# A nanobody on a transcriptional regulator from Sutterella: reading an interface through its substitutions

The surface covered here is a compact patch of helix faces and one loop, with greasy, acidic and basic side chains close together. It belongs to a transcriptional regulator from Sutterella, and the sequence shown may be one domain of it. The binder is a nanobody. Every structure and every outcome below is computed; nothing has been measured.

Target sequence: MERATFKAVCEFFGSQKKTASALGVTPGAVNHVARGRKKLPLWWCLSIERLTGGAFSREALRPDVPWSAFDRQSVHEKPSWRPDARR

Starting nanobody: QVKLEESGGGLVQAGRSLRLSCAASEHLSSLSVLGWFRQAPGKERESVAVILSGSGYISYADSVKGRFTISRDNAKKTLYLQMNSLKPEDTAVYYCAARLKSSPGQMSWGQGTQVTVSS

Here is the predicted structure of the unmutated complex.
Amino acid sequence: MERATFKAVCEFFGSQKKTASALGVTPGAVNHVARGRKKLPLWWCLSIERLTGGAFSREALRPDVPWSAFDRQSVHEKPSWRPDARR
Amino acid sequence: QVKLEESGGGLVQAGRSLRLSCAASEHLSSLSVLGWFRQAPGKERESVAVILSGSGYISYADSVKGRFTISRDNAKKTLYLQMNSLKPEDTAVYYCAARLKSSPGQMSWGQGTQVTVSS
């Protein structure tokens, strides 16, 4: 489910490398998420939604997350550390 | 790149329907991404409906689900957007967008067609 949707995101951007470039992360990080080895980070969902003009909403990418409870506050803050899915 | 030409826009009353057409210069089977986007004044361009040819993934914006339907006619090289139950908030310039499988870096965009929905 999650893995199949993220593979479609990579198809939208053209490749895993292009997806990584668009998100500002490493291709390795993208590959780990595409293979299901790492969860799709929440801030990736926000960036993907914005960069795709909503073709992939945060709700479609992570339906397990109660986005309506977090819309205004908790998910708009970028982490103070580098967003790196290899961790 | 692929040339795209939208048609079918216009002024309509709320609750009515329109069908947008996008004629492509290439066979639709040669496109990896096909879709409709829109931009209202003062807003960012947003996805309305998108088909990804490889996976078969189809997305709709939440605001249009159940009202809009994307479809295609391969013989006519044409992508369609059927827009039912139109609302004033659907007012925007609607763009057809596509990417060639052979040129995976660049989206091609049409000139846009204006849709105006009066209350």

Residues are numbered sequentially along each chain. On the target, the helices offer T5, A8, E11, F12, F13, K18 and T52, and the loop offers G53, G54, A55, F56 and S57. In the starting model, the binder's CDR2 does most of the work. L52 rests against target A8, E11 and F12, and Y57 against A8 and F56. G54 and S55 hydrogen-bond to E11, and S59 bonds to the backbone of A55. Framework residues F37 and S47 touch F12 and the loop, while R99 in CDR3 bonds to the backbone of F12. This starting design is the first reference.

1. When you have a moment, how does the S53R+S59W+R99I mutant compare with the reference in its affinity for the target? In CDR2, S53 only grazes target E11, while S59 hydrogen-bonds to the backbone of A55 and lies against it. In CDR3, the R99 side chain bonds to the backbone of F12. The mutant is predicted to fall far short, and the reference stays. The model finds no dependable placement, so there are no new contacts to read. One likely factor is that isoleucine has no polar group to replace arginine's hydrogen bond.

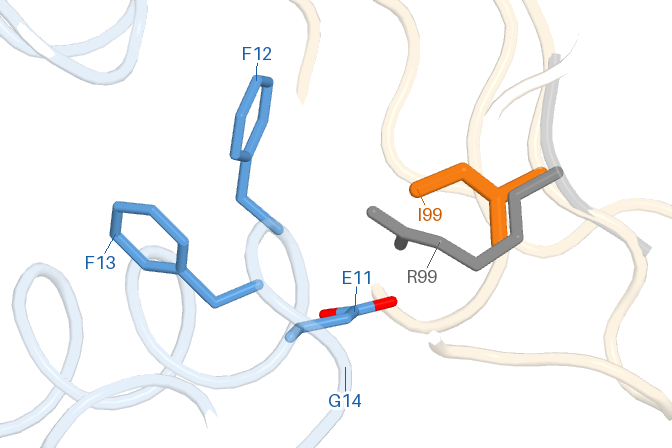
R99I laid onto the earlier design's pose, near target residues E11, F12, F13 and G14, with the old side chain gray, the new one orange and the target blue. Only one of the repeated predictions is pictured each time, with dashes for its possible hydrogen bonds; some don't hold up in repeat predictions, and the text doesn't count them.

2. Does L52I+G54D+R99W reduce the binder's affinity for the target? L52 fills a greasy spot in CDR2 against A8, E11 and F12 of the target. Its neighbor G54 hydrogen-bonds to E11 through its backbone, and R99 holds the backbone of F12. Yes, predicted affinity drops by a large margin, and the reference is unchanged. No reliable pose emerges. The aspartate at position 54 probably hurts by bringing a negative charge toward E11, which is also negative.

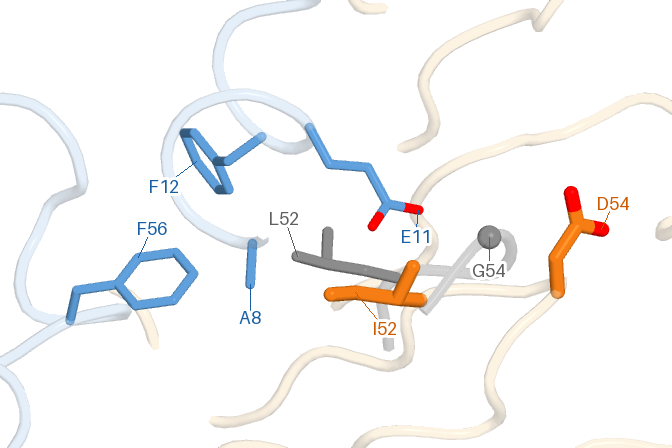
L52I and G54D laid onto the earlier design's pose, near target residues A8, E11, F12 and F56.

3. Up, down or flat: how does the S32T+Y57E+R99Q mutant affect binding? S32, in CDR1, makes only slight contact with target E11. Y57, in CDR2, lays its ring against A8 and F56, and R99 bonds to the backbone of F12. Down, and steeply, by the model's estimate; the reference holds. The complex is not placed with any certainty. A plausible reason is that glutamate puts a charge where an aromatic ring met nonpolar side chains.

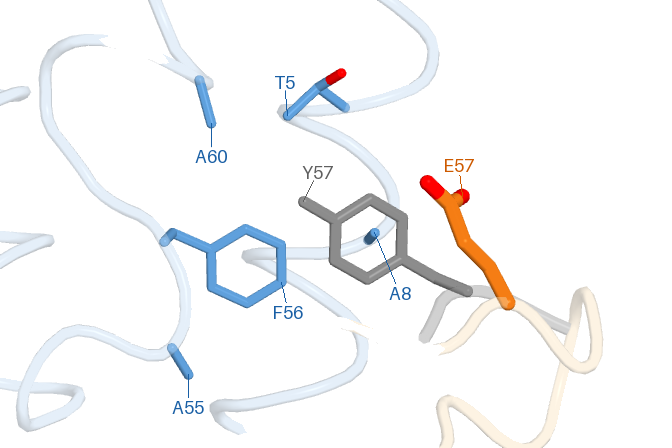
Y57E laid onto the earlier design's pose, near target residues T5, A8, A55, F56 and A60.

4. Does S32D+S55G+G105T weaken or strengthen binding to the target? S32 lightly meets target E11 from CDR1. S55, in CDR2, bonds to E11 through both its backbone and its side chain, and G105, in CDR3, lightly meets K18. The substitutions are predicted to weaken binding greatly, so the reference remains. The model gives no trustworthy arrangement. Glycine has no side chain to keep the second S55 bond to E11, which may be part of the cost.

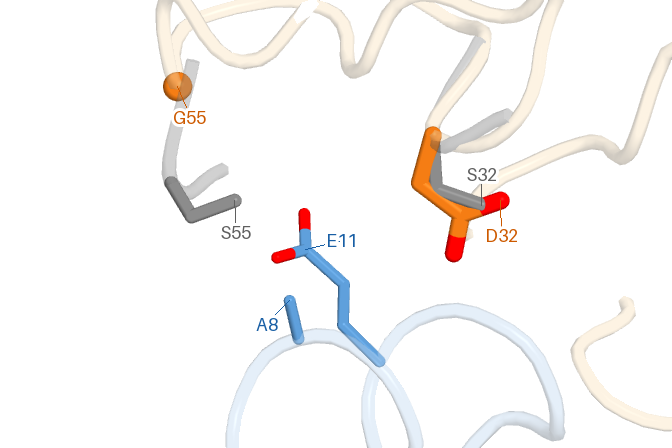
S55G and S32D laid onto the earlier design's pose, near target residues A8 and E11.

5. How does the V33N mutant compare with the reference in affinity? This is a single substitution in CDR1, where V33 has only light contact with target E11 and F12. It is expected to bind far less well, and valine stays in the reference. The predicted pose is not dependable. Contacts as slight as those of V33 do not explain so large a loss, so the cause stays open.

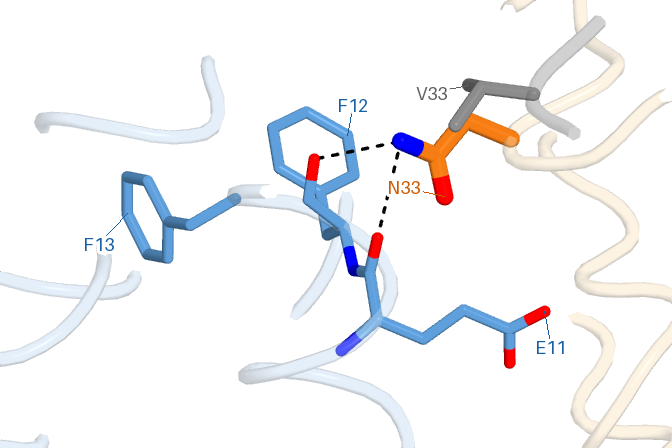
V33N near target residues E11, F12 and F13.

6. Does S53N+G54E+Y57E reduce affinity for the target? All three positions are in CDR2. S53 skims target E11, G54 gives E11 a backbone hydrogen bond, and Y57 rests on A8 and F56. Yes, the computed affinity falls sharply, and the reference is kept. No firm pose is found. The mutant adds two negative charges to a region that faces the acidic E11, and repulsion is a reasonable suspect.

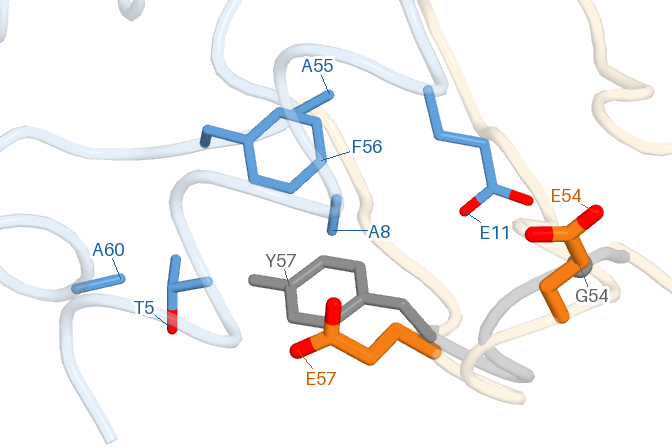
Y57E and G54E near target residues T5, A8, E11, A55, F56 and A60.

7. Up, down or flat: what does S53Q+G54P+S55K do to binding? These are three neighbors at the tip of CDR2. S53 has a marginal contact with target E11, G54 bonds to it through the backbone, and S55 does so through backbone and side chain alike. Down, by a wide predicted margin, with the reference unaltered. The model cannot settle the binder on the target. Proline is rigid and has less backbone hydrogen-bonding capacity than glycine, which may disturb this tip.

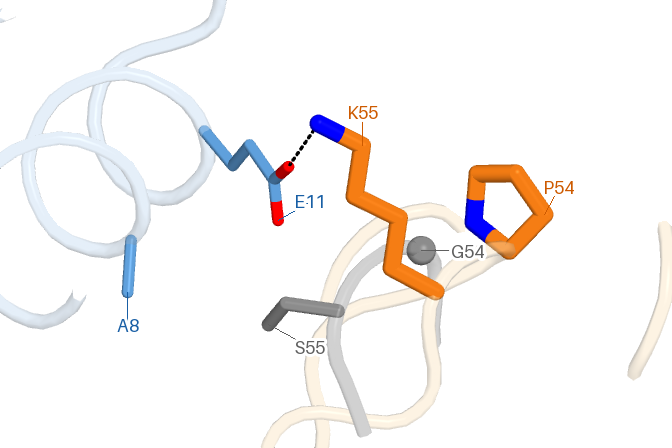
S55K and G54P near target residues A8 and E11.

8. Does S53A+S59D+P104Q weaken or strengthen binding? S53 brushes target E11, and S59, at the far end of CDR2, bonds to the backbone of A55 and sits against it. P104, in CDR3, lightly touches G14 and K18. The mutant is modelled as much weaker, so the reference goes on unchanged. Its placement is uncertain. At position 59, a charged acid replaces a small neutral side chain beside an alanine, a likely poor exchange.

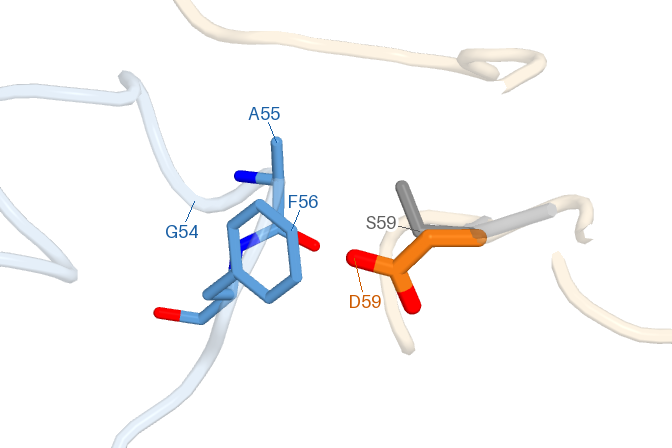
S59D laid onto the earlier design's pose, near target residues G54, A55 and F56.

9. How does the Y57I+S59F+R99I mutant compare with the reference? Y57 lies against target A8 and F56, S59 bonds to the backbone of A55, and R99 to the backbone of F12. It is predicted to be far inferior, and the reference stands. Again there is no pose to rely on. Phenylalanine and isoleucine have no polar side-chain groups, so the hydrogen bonds of S59 and R99 probably go unreplaced.

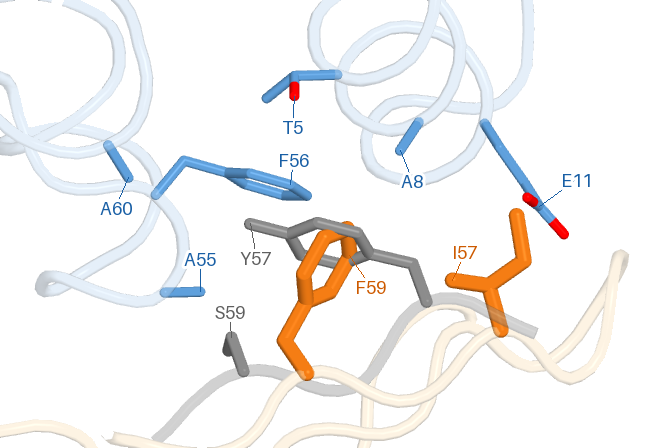
S59F and Y57I near target residues T5, A8, E11, A55, F56 and A60.

10. Does R99K, on its own, reduce affinity for the target? The arginine in CDR3 hydrogen-bonds to the backbone of target F12. No, predicted affinity increases, and K99 is carried into the new reference. Lysine keeps the bond to the F12 backbone. Nearby, M107 in CDR3 now leans on F12, while framework F37 no longer does. Lysine preserves the positive charge, which fits the retained bond, but these contacts do not clearly explain the gain.

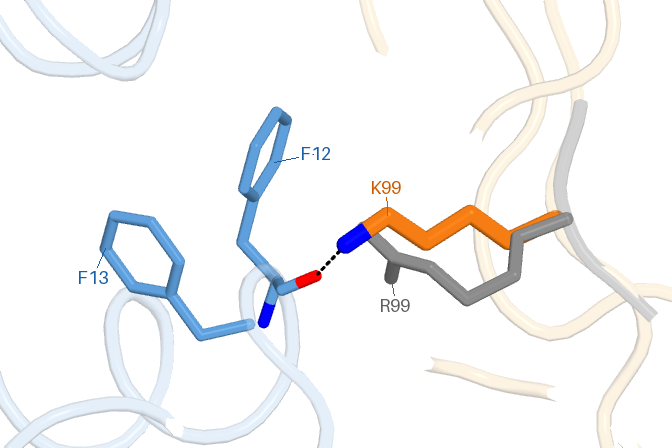
R99K with the old binder laid onto the new pose, near target residues F12 and F13.

11. Up, down or flat: how does the G54K+G105E+M107F mutant affect binding? G54, in CDR2, has its backbone bond to target E11. In CDR3, G105 lightly meets K18 and M107 rests against F12. Up, according to the prediction, and all three substitutions join the reference. K54 keeps the backbone bond and now also lies along E11, E105 forms a salt bridge with K18, and F107 stays against F12. S47 loses its contact with the target's G54. Opposite charges now face each other at two places, a likely benefit, though the three substitutions cannot be credited separately.

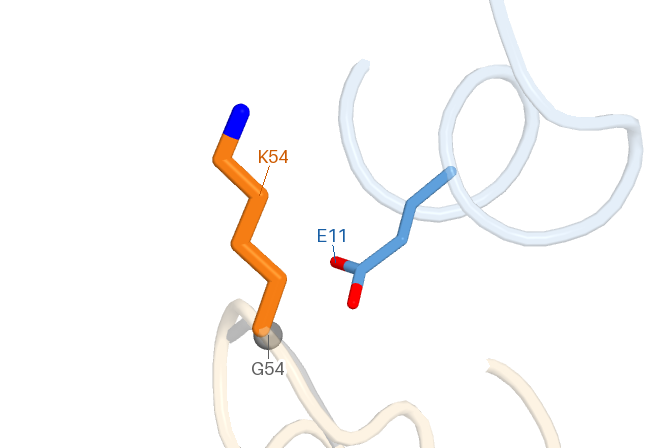
G54K near target residue E11.

12. Does V33T+K54E+E105N weaken or strengthen binding? In the current reference, V33 rests on target F12, K54 bonds to and lies along E11, and E105 pairs with K18. Binding is predicted to weaken greatly, and the reference is retained. T33 has only a slight contact with E11. E54 keeps its backbone bond but sets like charges side by side, and N105 touches K18 without a salt bridge. F37, L52 and S53 gain contacts, while V50 and P104 lose theirs. The lost charge pairing offers a reasonable explanation for the combined result.

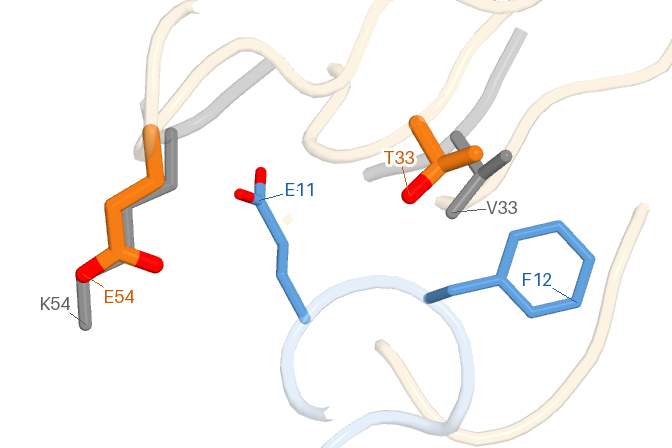
K54E and V33T near target residues E11 and F12.

13. How does the K99H mutant compare with the reference? The lysine side chain holds the backbone of target F12 from CDR3. The mutant is expected to be far weaker, so K99 stays. Histidine still bonds to the F12 backbone, and F37, S53 and S55 even gain contacts, while V50 leaves F12 and P104 leaves K18. The hydrogen bond alone is evidently not enough in the model, and the contacts do not fully account for the size of the drop.

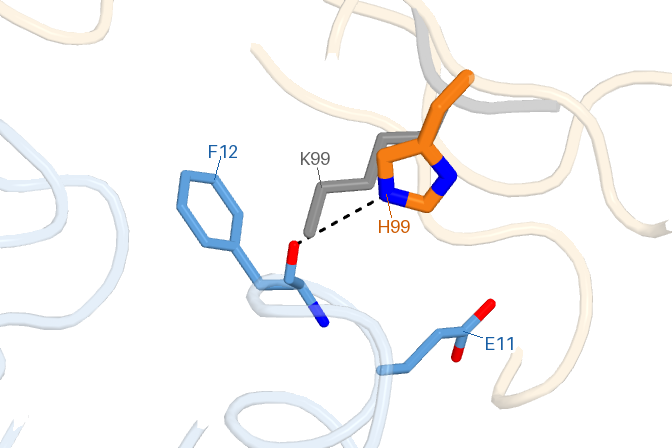
K99H with the old binder laid onto the new pose, near target residues E11 and F12.

14. Does L31F+V33N+S53T reduce affinity for the target? L31, in CDR1, has no lasting contact with the target. V33 rests against F12, and S53 just reaches E11. No, affinity is predicted to rise, and all three substitutions enter the reference. F31 still makes no lasting contact, and T53 meets E11 as lightly as serine did. N33 gains a side-chain hydrogen bond to the backbone of F12. That bond is a likely contributor, although the mutant does not isolate it.

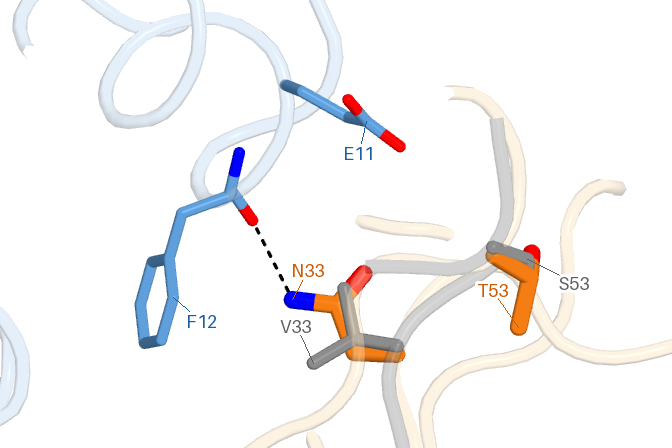
V33N and S53T near target residues E11 and F12.

15. Up, down or flat: what does N33S alone do to binding? In CDR1, the asparagine side chain bonds to the backbone of target F12. Down, the model suggests, by a clear but not extreme amount, so N33 remains. S33 has no lasting contact with the target. Serine is shorter than asparagine, and probably cannot keep the hydrogen bond.

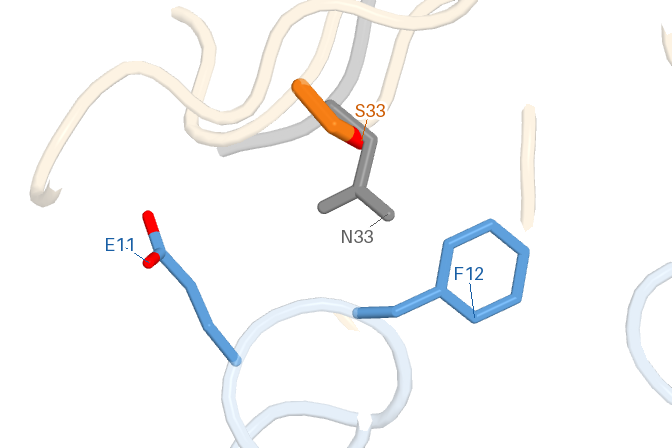
N33S near target residues E11 and F12.

16. Does N33E+L52K+Y57S weaken or strengthen binding? N33 bonds to the backbone of target F12, L52 nestles against A8, E11 and F12, and Y57 covers A8 and F56. The mutant is predicted to bind far more weakly, and the reference is untouched. No credible pose results. Lysine at position 52 would place a charge among largely nonpolar neighbors, which probably counts against it.

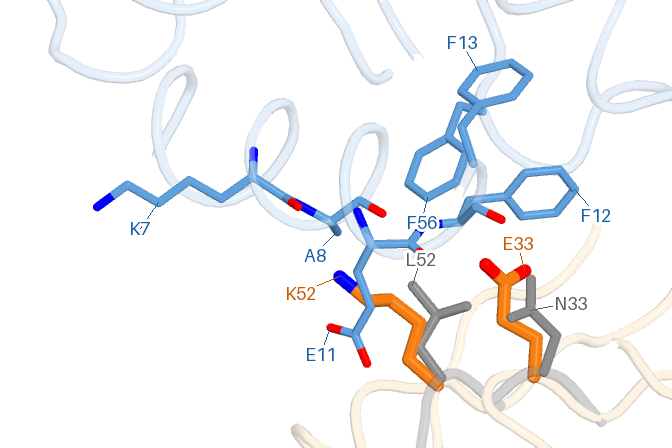
L52K and N33E laid onto the earlier design's pose, near target residues K7, A8, E11, F12, F13 and F56.

17. How does the N33D+S55D+S59I mutant compare with the reference? N33 bonds to the backbone of target F12, S55 bonds twice to E11, and S59 bonds to the backbone of A55. It is predicted to do much worse, and none of its substitutions is kept. The model yields no secure placement. Aspartate at position 55 would bring a negative charge close to E11, a probable source of repulsion.

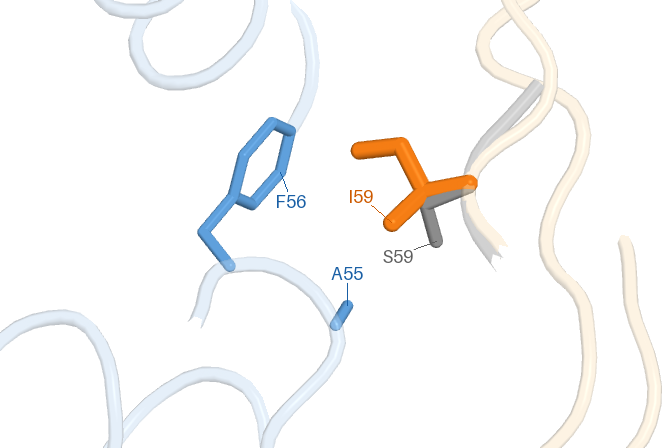
S59I laid onto the earlier design's pose, near target residues A55 and F56.

The best design overall is therefore the L31F+V33N+S53T mutant, which also carries R99K, G54K, G105E and M107F. It is predicted to bind far better than the starting nanobody.

Final nanobody: QVKLEESGGGLVQAGRSLRLSCAASEHLSSFSNLGWFRQAPGKERESVAVILTKSGYISYADSVKGRFTISRDNAKKTLYLQMNSLKPEDTAVYYCAAKLKSSPEQFSWGQGTQVTVSS

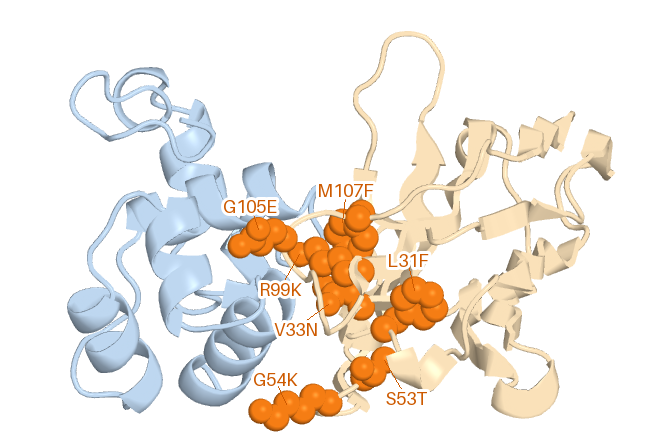
The whole final complex, with the target pale blue, the binder pale orange and the side chains that differ from the start shown as orange spheres.

What does this target want from a binder? The predictions favor a nonpolar CDR2 core, with L52 against A8, E11 and F12, and Y57 against A8 and F56. Mutants that change either residue all fare badly, though always alongside other substitutions. S55 and S59 suit small, neutral side chains that can hydrogen-bond, to E11 and to the A55 backbone respectively. Bulky, charged or side-chain-free replacements there appear only in losing combinations.

Charge should complement the target. Lysine at position 54 suits the acidic E11, while acids there appear only in losing mutants. Glutamate at 105 suits K18, and phenylalanine at 107 lies well against F12. These three arrive together, so their separate shares remain unknown.

Two positions have cleaner evidence. At 99, lysine is predicted to beat both arginine and histidine in single substitutions, even though all three reach the F12 backbone. At 33, asparagine is favored over serine in the final design, yet the same asparagine is predicted to be harmful in the starting one. The value of a side chain depends on its surroundings, so a substitution that fails early may deserve another look once the interface around it has changed.